User: Which surface of this helix-turn-helix transcriptional regulator from Bacillales does my nanobody cover? Both chains are numbered sequentially, without an antibody numbering scheme.

Target: MNNIVKYLRLSEKYDLTQEELAAALGVSRHTIISIEKGGSTTAEMVIKIGHFFNKDPREIFFIHDVEQSLQKEQLSAI

Starting nanobody: QVQLQESGGGLVQAGGSLRLSCAASGSIYSSDVVGWYRQAPGKQREFVAISTIDVKTYAGSVKGRFTISRDNAKNTVYLQMNSLEPEDTAVYYCNVLRLVVQYWGQGTQVTVSA

Predicted structure:
């Protein structure tokens, strides 16, 4: 599941290592690495991440990309 | 649905500056995450910057040189690029994240000559 967890973690407000975020969420560093690379995660983890960053999880995780029709056609032609 | 149009790209010498603009066809909400990504020829699209209403994050390679900003009243996102390097040459894409949906612009070319 694509997301912005890495970018929130690295922001000046949080400035956390993957290990520090993992500790805060009660998971392994490997779990954080997997999530940041777009790996699958549980609904519980999605909710925990939303609470940690004080954001609606729908502002962090996304399941759809919408590109302009012209851009998609141009990319396919390449 | 949000349509995004980038502008402000062009050819610039190393050490120069450019300001990219991204006009949205509809309102940009305070809860939206706005961003810039770039893609050089033969490479994957890579992160440049994001901004929420209260948080900004930059790729390490551009931190201190690039500044993302947004003007929600004008439905516009900006990228100020200073101290440009040839390695910054790419197509730059504007991006908006809204409620599990990611919207992309068409891209604007930035070319930095040595």

Expert: CDR2 and nearby residues cover the target's first helix and adjoining loops, from I4 to K13. CDR3 and the following framework run along the target's R58 to Q68, pairing backbones with its short strand. All structures and binding effects here are computed predictions, not laboratory measurements.

User: Is binding lost with V55T?

Expert: No, it is predicted to improve. The CDR2 valine rests against the target's S11 and K13. Threonine keeps those contacts and adds hydrogen bonds to S11 and the backbone of E12 and K13, while the binder's K56 gains a backbone bond to E12. A hydroxyl apparently suits this polar loop. This candidate becomes the baseline.

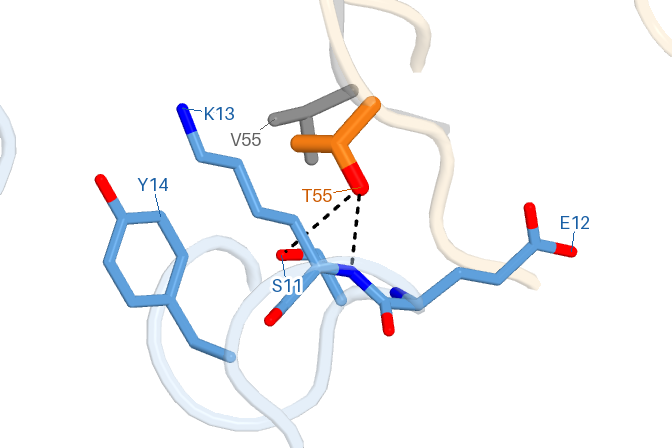
V55T beside the target's S11, E12 and K13, with the old side chain gray, the new one orange and target residues blue. Here and below, any dashes link polar atoms that lie close in one sampled model; the text follows the consensus of the predictions, so the two can differ.

User: Does the binder attach better after L97W?

Expert: No, it is predicted to attach less well. This CDR3 leucine lies against the target's hydrophobic I4 and F62. Tryptophan may be too bulky there, though the candidate has no reliable pose to inspect.

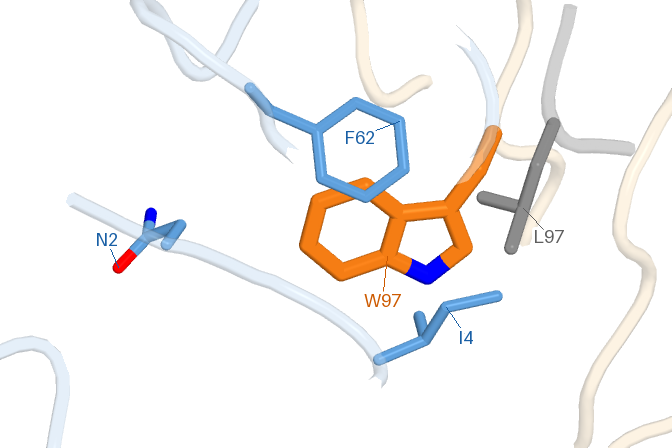
L97W with the target's N2, I4 and F62.

User: Is V100L worth synthesizing for tighter binding?

Expert: Likely yes, going by the prediction. Both residues make backbone hydrogen bonds from CDR3 to the target's R58, I63 and H64. Valine's side chain meets only R58 in the baseline, whereas leucine also reaches F61, F62 and I63, probably filling that hydrophobic patch better. V100L joins the baseline.

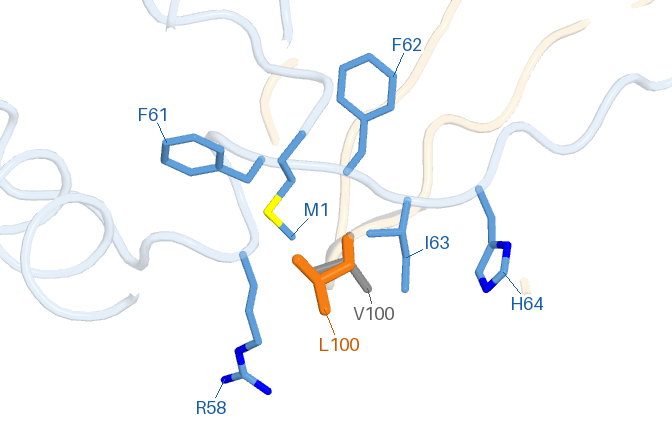
V100L among the target's R58, F61, F62, I63 and H64.

User: Does Q102V hold the target more firmly than the baseline does?

Expert: No, about as firmly in the model. Valine gives up glutamine's hydrogen bond to the target's D65 but keeps the F62 contact and backbone bonds to H64 and V66. The side-chain bond seems dispensable. Q102 stays.

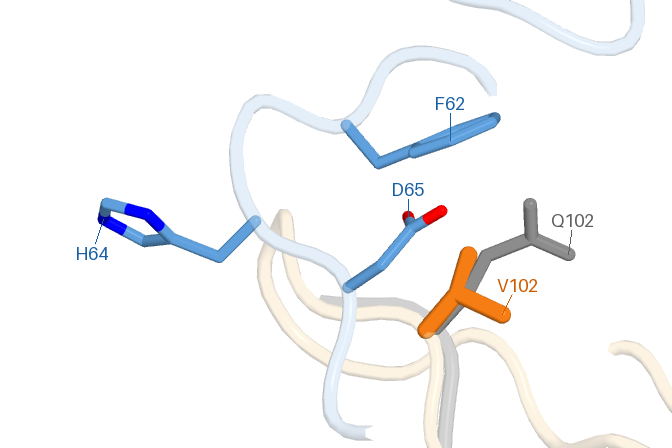
Q102V near the target's F62, H64 and D65.

User: Does I50Y make the binder stickier?

Expert: No, it is predicted to be less sticky. The CDR2 isoleucine sits against the target's Y7, and tyrosine reaches I4 as well. However, the binder's T52, L100 and W104 lose contacts with the target's K55, F61 and D65, respectively. The ring may shift the binder's seating.

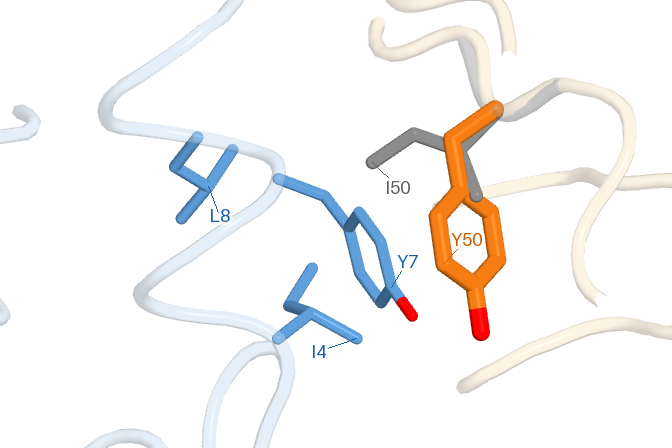
I50Y beside the target's I4, Y7 and L8.

User: What's the binding verdict on I50V?

Expert: Unfavorable: much weaker predicted binding. Valine is one carbon smaller than the isoleucine touching the target's Y7, and no dependable pose emerges. Since larger and smaller residues both fare worse, I infer a close fit, and I50 stays.

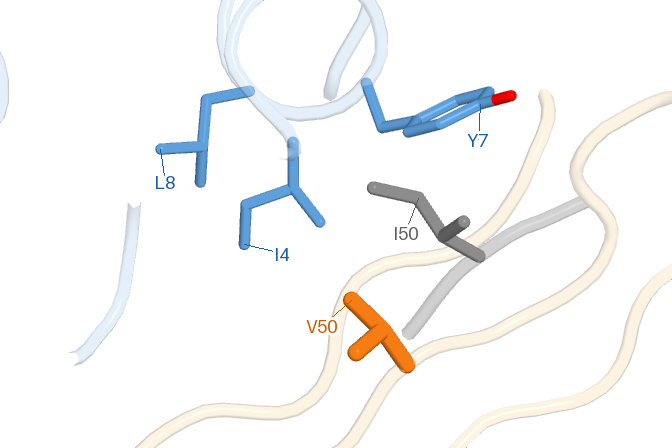
I50V with the target's I4, Y7 and L8.

User: Is binding lost with T52P?

Expert: Yes, predicted binding declines. Proline touches the target's K55 as the CDR2 threonine does, and the binder's D54 gains a salt bridge to that lysine. But the binder's L97 loses the target's I60, and its L99 loses a backbone bond to R58. Proline's rigidity may alter how both loops sit.

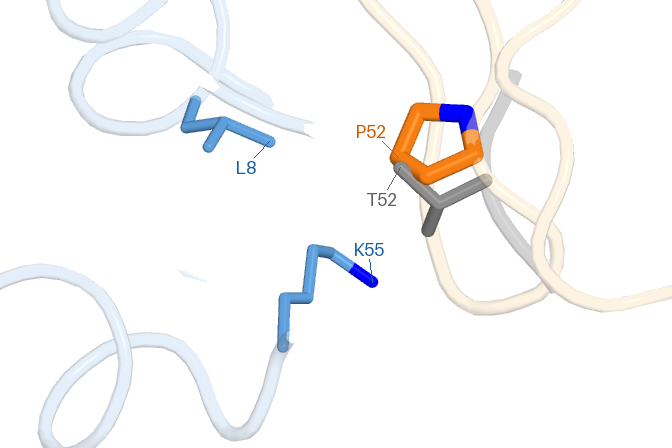
T52P near the target's L8 and K55.

User: Does V33F improve attachment?

Expert: No, the model has it attaching far less well. This CDR1 valine contacts the target's I4. A phenyl ring plausibly overcrowds the spot, but without a trustworthy pose that remains an inference.

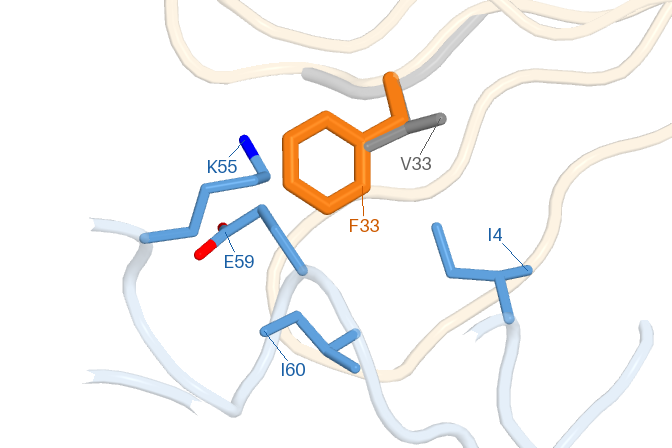
V33F laid onto the baseline's pose, with the target's I4, K55, E59 and I60.

User: Is L97Y worth making if I want a tighter binder?

Expert: No, it is expected to bind worse. Leucine now touches the target's I4, E59, I60 and F62, while tyrosine keeps only I4 and F62. The binder's L100 also loses the target's F61. As with tryptophan, an aromatic ring seems to fit poorly, so L97 stays.

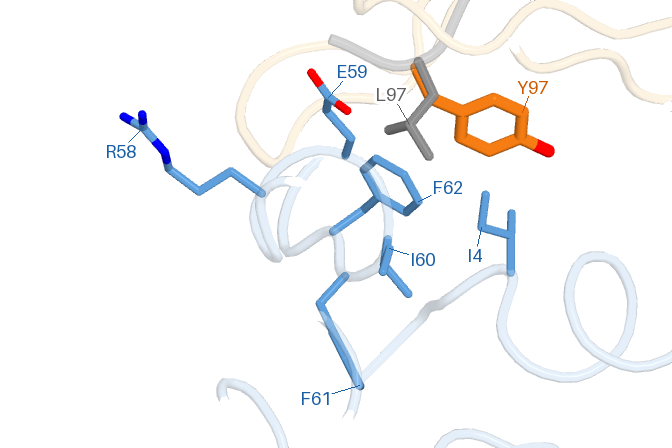
L97Y among the target's I4, E59, I60 and F62.

User: Is the target bound more firmly with Q102E?

Expert: No, far less firmly in the prediction, with no credible pose. Glutamine hydrogen-bonds to the target's D65, and glutamate would put a negative charge beside that acid. Because valine is tolerated, repulsion is a likelier cause than the missing bond.

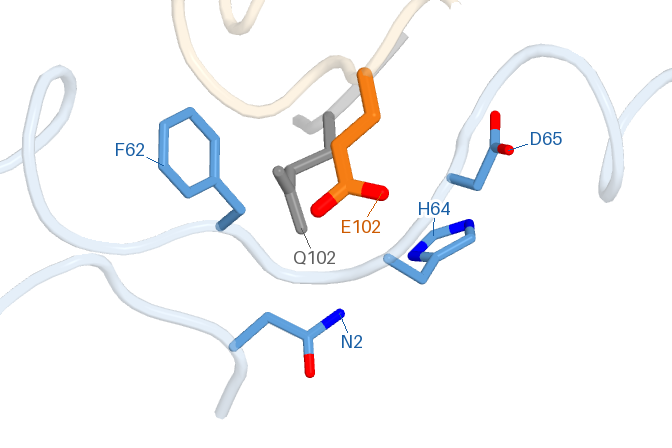
Q102E near the target's F62, H64 and D65.

User: Is the binder stickier with L99D?

Expert: Yes, it is predicted to be stickier. The CDR3 leucine leans on the target's R58. Aspartate retains the backbone bond to that arginine, forms a salt bridge with it, and adds a backbone-mediated hydrogen bond to E59. Charge pairing probably serves better here than nonpolar contact. L99D enters the baseline.

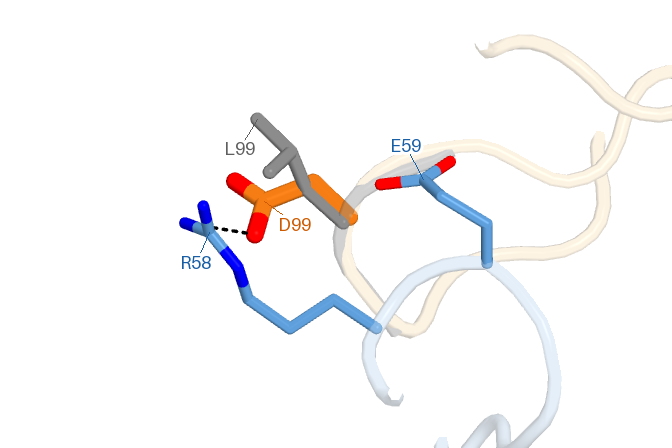
L99D beside the target's R58 and E59.

User: What's the verdict on S31Y?

Expert: Unfavorable, with a large drop in predicted binding. The CDR1 serine only grazes the target's K55 and E59, and tyrosine grazes E59 alone. Meanwhile, the binder's T55 loses hydrogen bonds to the target's S11 and E12, and its D99 loses the backbone bond to R58. The added bulk may disturb these anchors indirectly.

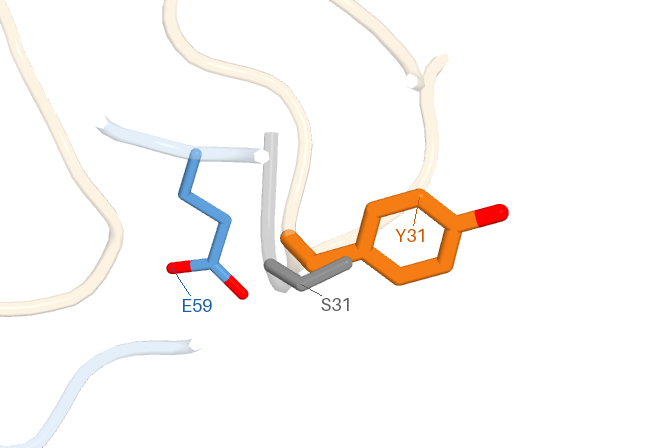
S31Y with the target's E59.

User: Does Y103V cost any binding?

Expert: No, predicted binding is preserved. The CDR3 tyrosine rests on the target's V66, which valine scarcely reaches, so that contact seems to contribute little. The baseline keeps Y103.

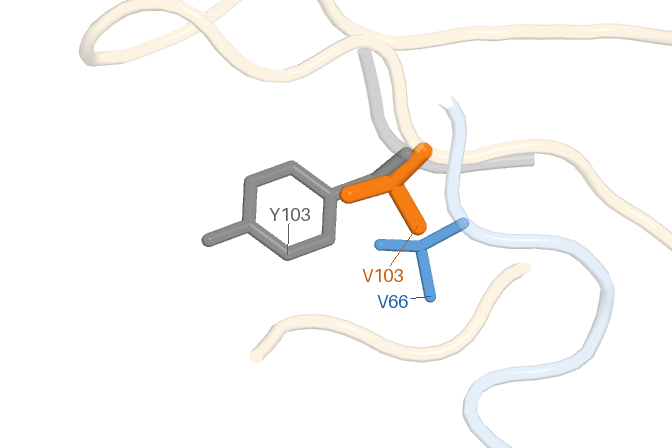
Y103V beside the target's V66.

User: Does the binder attach better with R98N?

Expert: No, attachment is predicted to be much poorer. The CDR3 arginine merely brushes the target's R58 and E59, and asparagine brushes only R58. Such slight contacts don't explain the drop. Arginine might support the loop's shape or offer a helpful charge near E59.

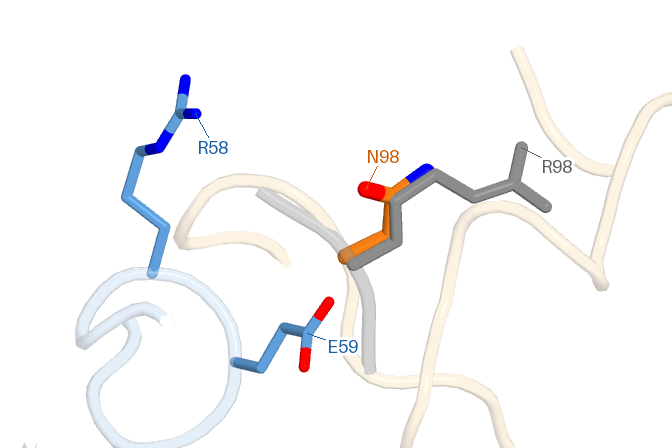
R98N near the target's R58 and E59.

User: Is T57S worth synthesizing for higher affinity?

Expert: Yes, predicted binding improves. In CDR2, serine keeps threonine's hydrogen bond to the target's Y7 backbone and its contacts with Y7 and S11, but no longer touches L10. No new contact explains the gain, though dropping a methyl group may ease the fit against the helix. T57S is carried into the baseline.

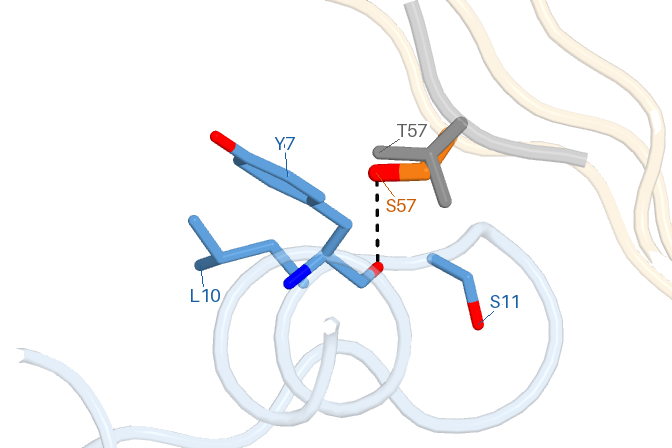
T57S against the target's Y7, L10 and S11.

User: Does Y103Q give a firmer hold than the baseline?

Expert: No, the modelled hold is about the same. Glutamine lies against the target's V66 just as tyrosine does, again suggesting that the ring is unnecessary. The baseline is unchanged.

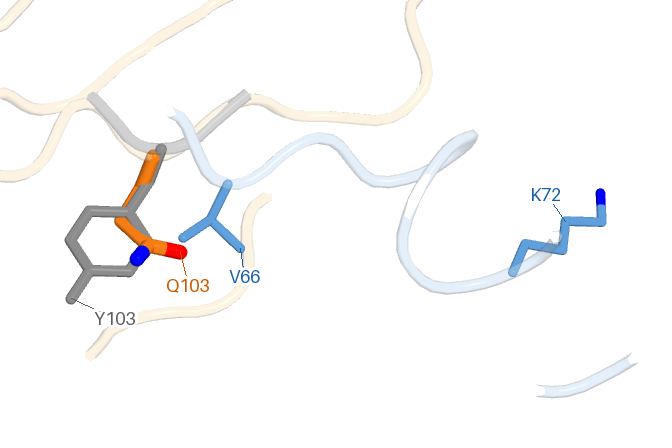
Y103Q with the target's V66 and K72.

User: Does S57P make it stickier?

Expert: No, far less sticky by prediction. Proline still touches the target's Y7 and S11, but has neither a hydroxyl nor a backbone NH to donate, and the bond to Y7 disappears. The binder's T55 and K56 also lose their bonds to the backbone of the target's E12–K13 loop, suggesting that CDR2 is distorted. S57 stays.

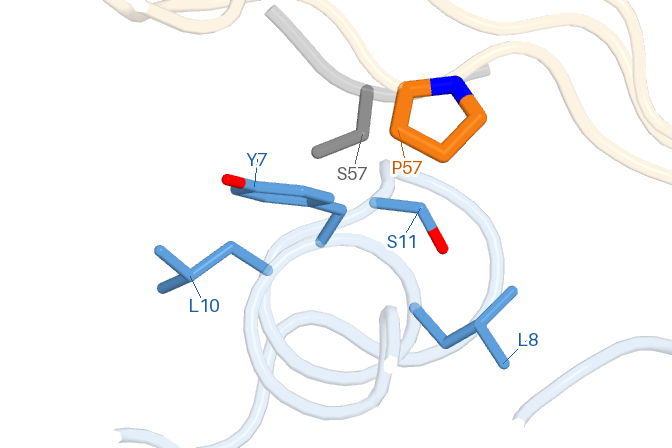
S57P beside the target's Y7, L8, L10 and S11.

User: Which design comes out best overall?

Expert: The one with V55T+T57S+L99D+V100L. It has a confidently modelled interface and is predicted to bind far better than the starting nanobody.

Its sequence: QVQLQESGGGLVQAGGSLRLSCAASGSIYSSDVVGWYRQAPGKQREFVAISTIDTKSYAGSVKGRFTISRDNAKNTVYLQMNSLEPEDTAVYYCNVLRDLVQYWGQGTQVTVSA

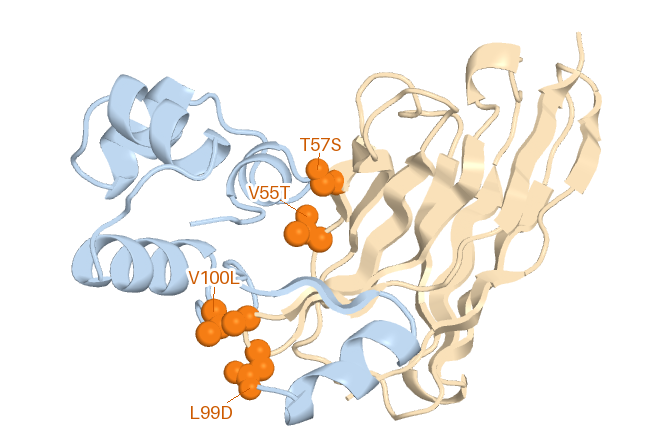
The whole final complex, with the target pale blue, the binder pale orange and the substituted side chains as orange spheres.

User: What does this target want from a binder?

Expert: The predictions favor two anchoring regions. In CDR2, they favor small hydroxyl side chains: T55 to hydrogen-bond with the target's S11–K13 loop, and S57 with its Y7 backbone. In CDR3, they favor an acidic D99 opposite the target's R58, and a hydrophobic L100 against its F61 to I63. The binder's backbone at 100, 102 and 104 pairs with the target's strand, and its side chain at 103 appears to matter little.

Around the target's I4, Y7 and F62, the predictions favor the binder's existing aliphatic V33, I50 and L97. They argue against aromatic replacements there or at binder position 31, shrinking I50, proline at 52 or 57, and a negative charge at 102 beside the target's D65. They also favor keeping the binder's R98, despite how little it touches the target.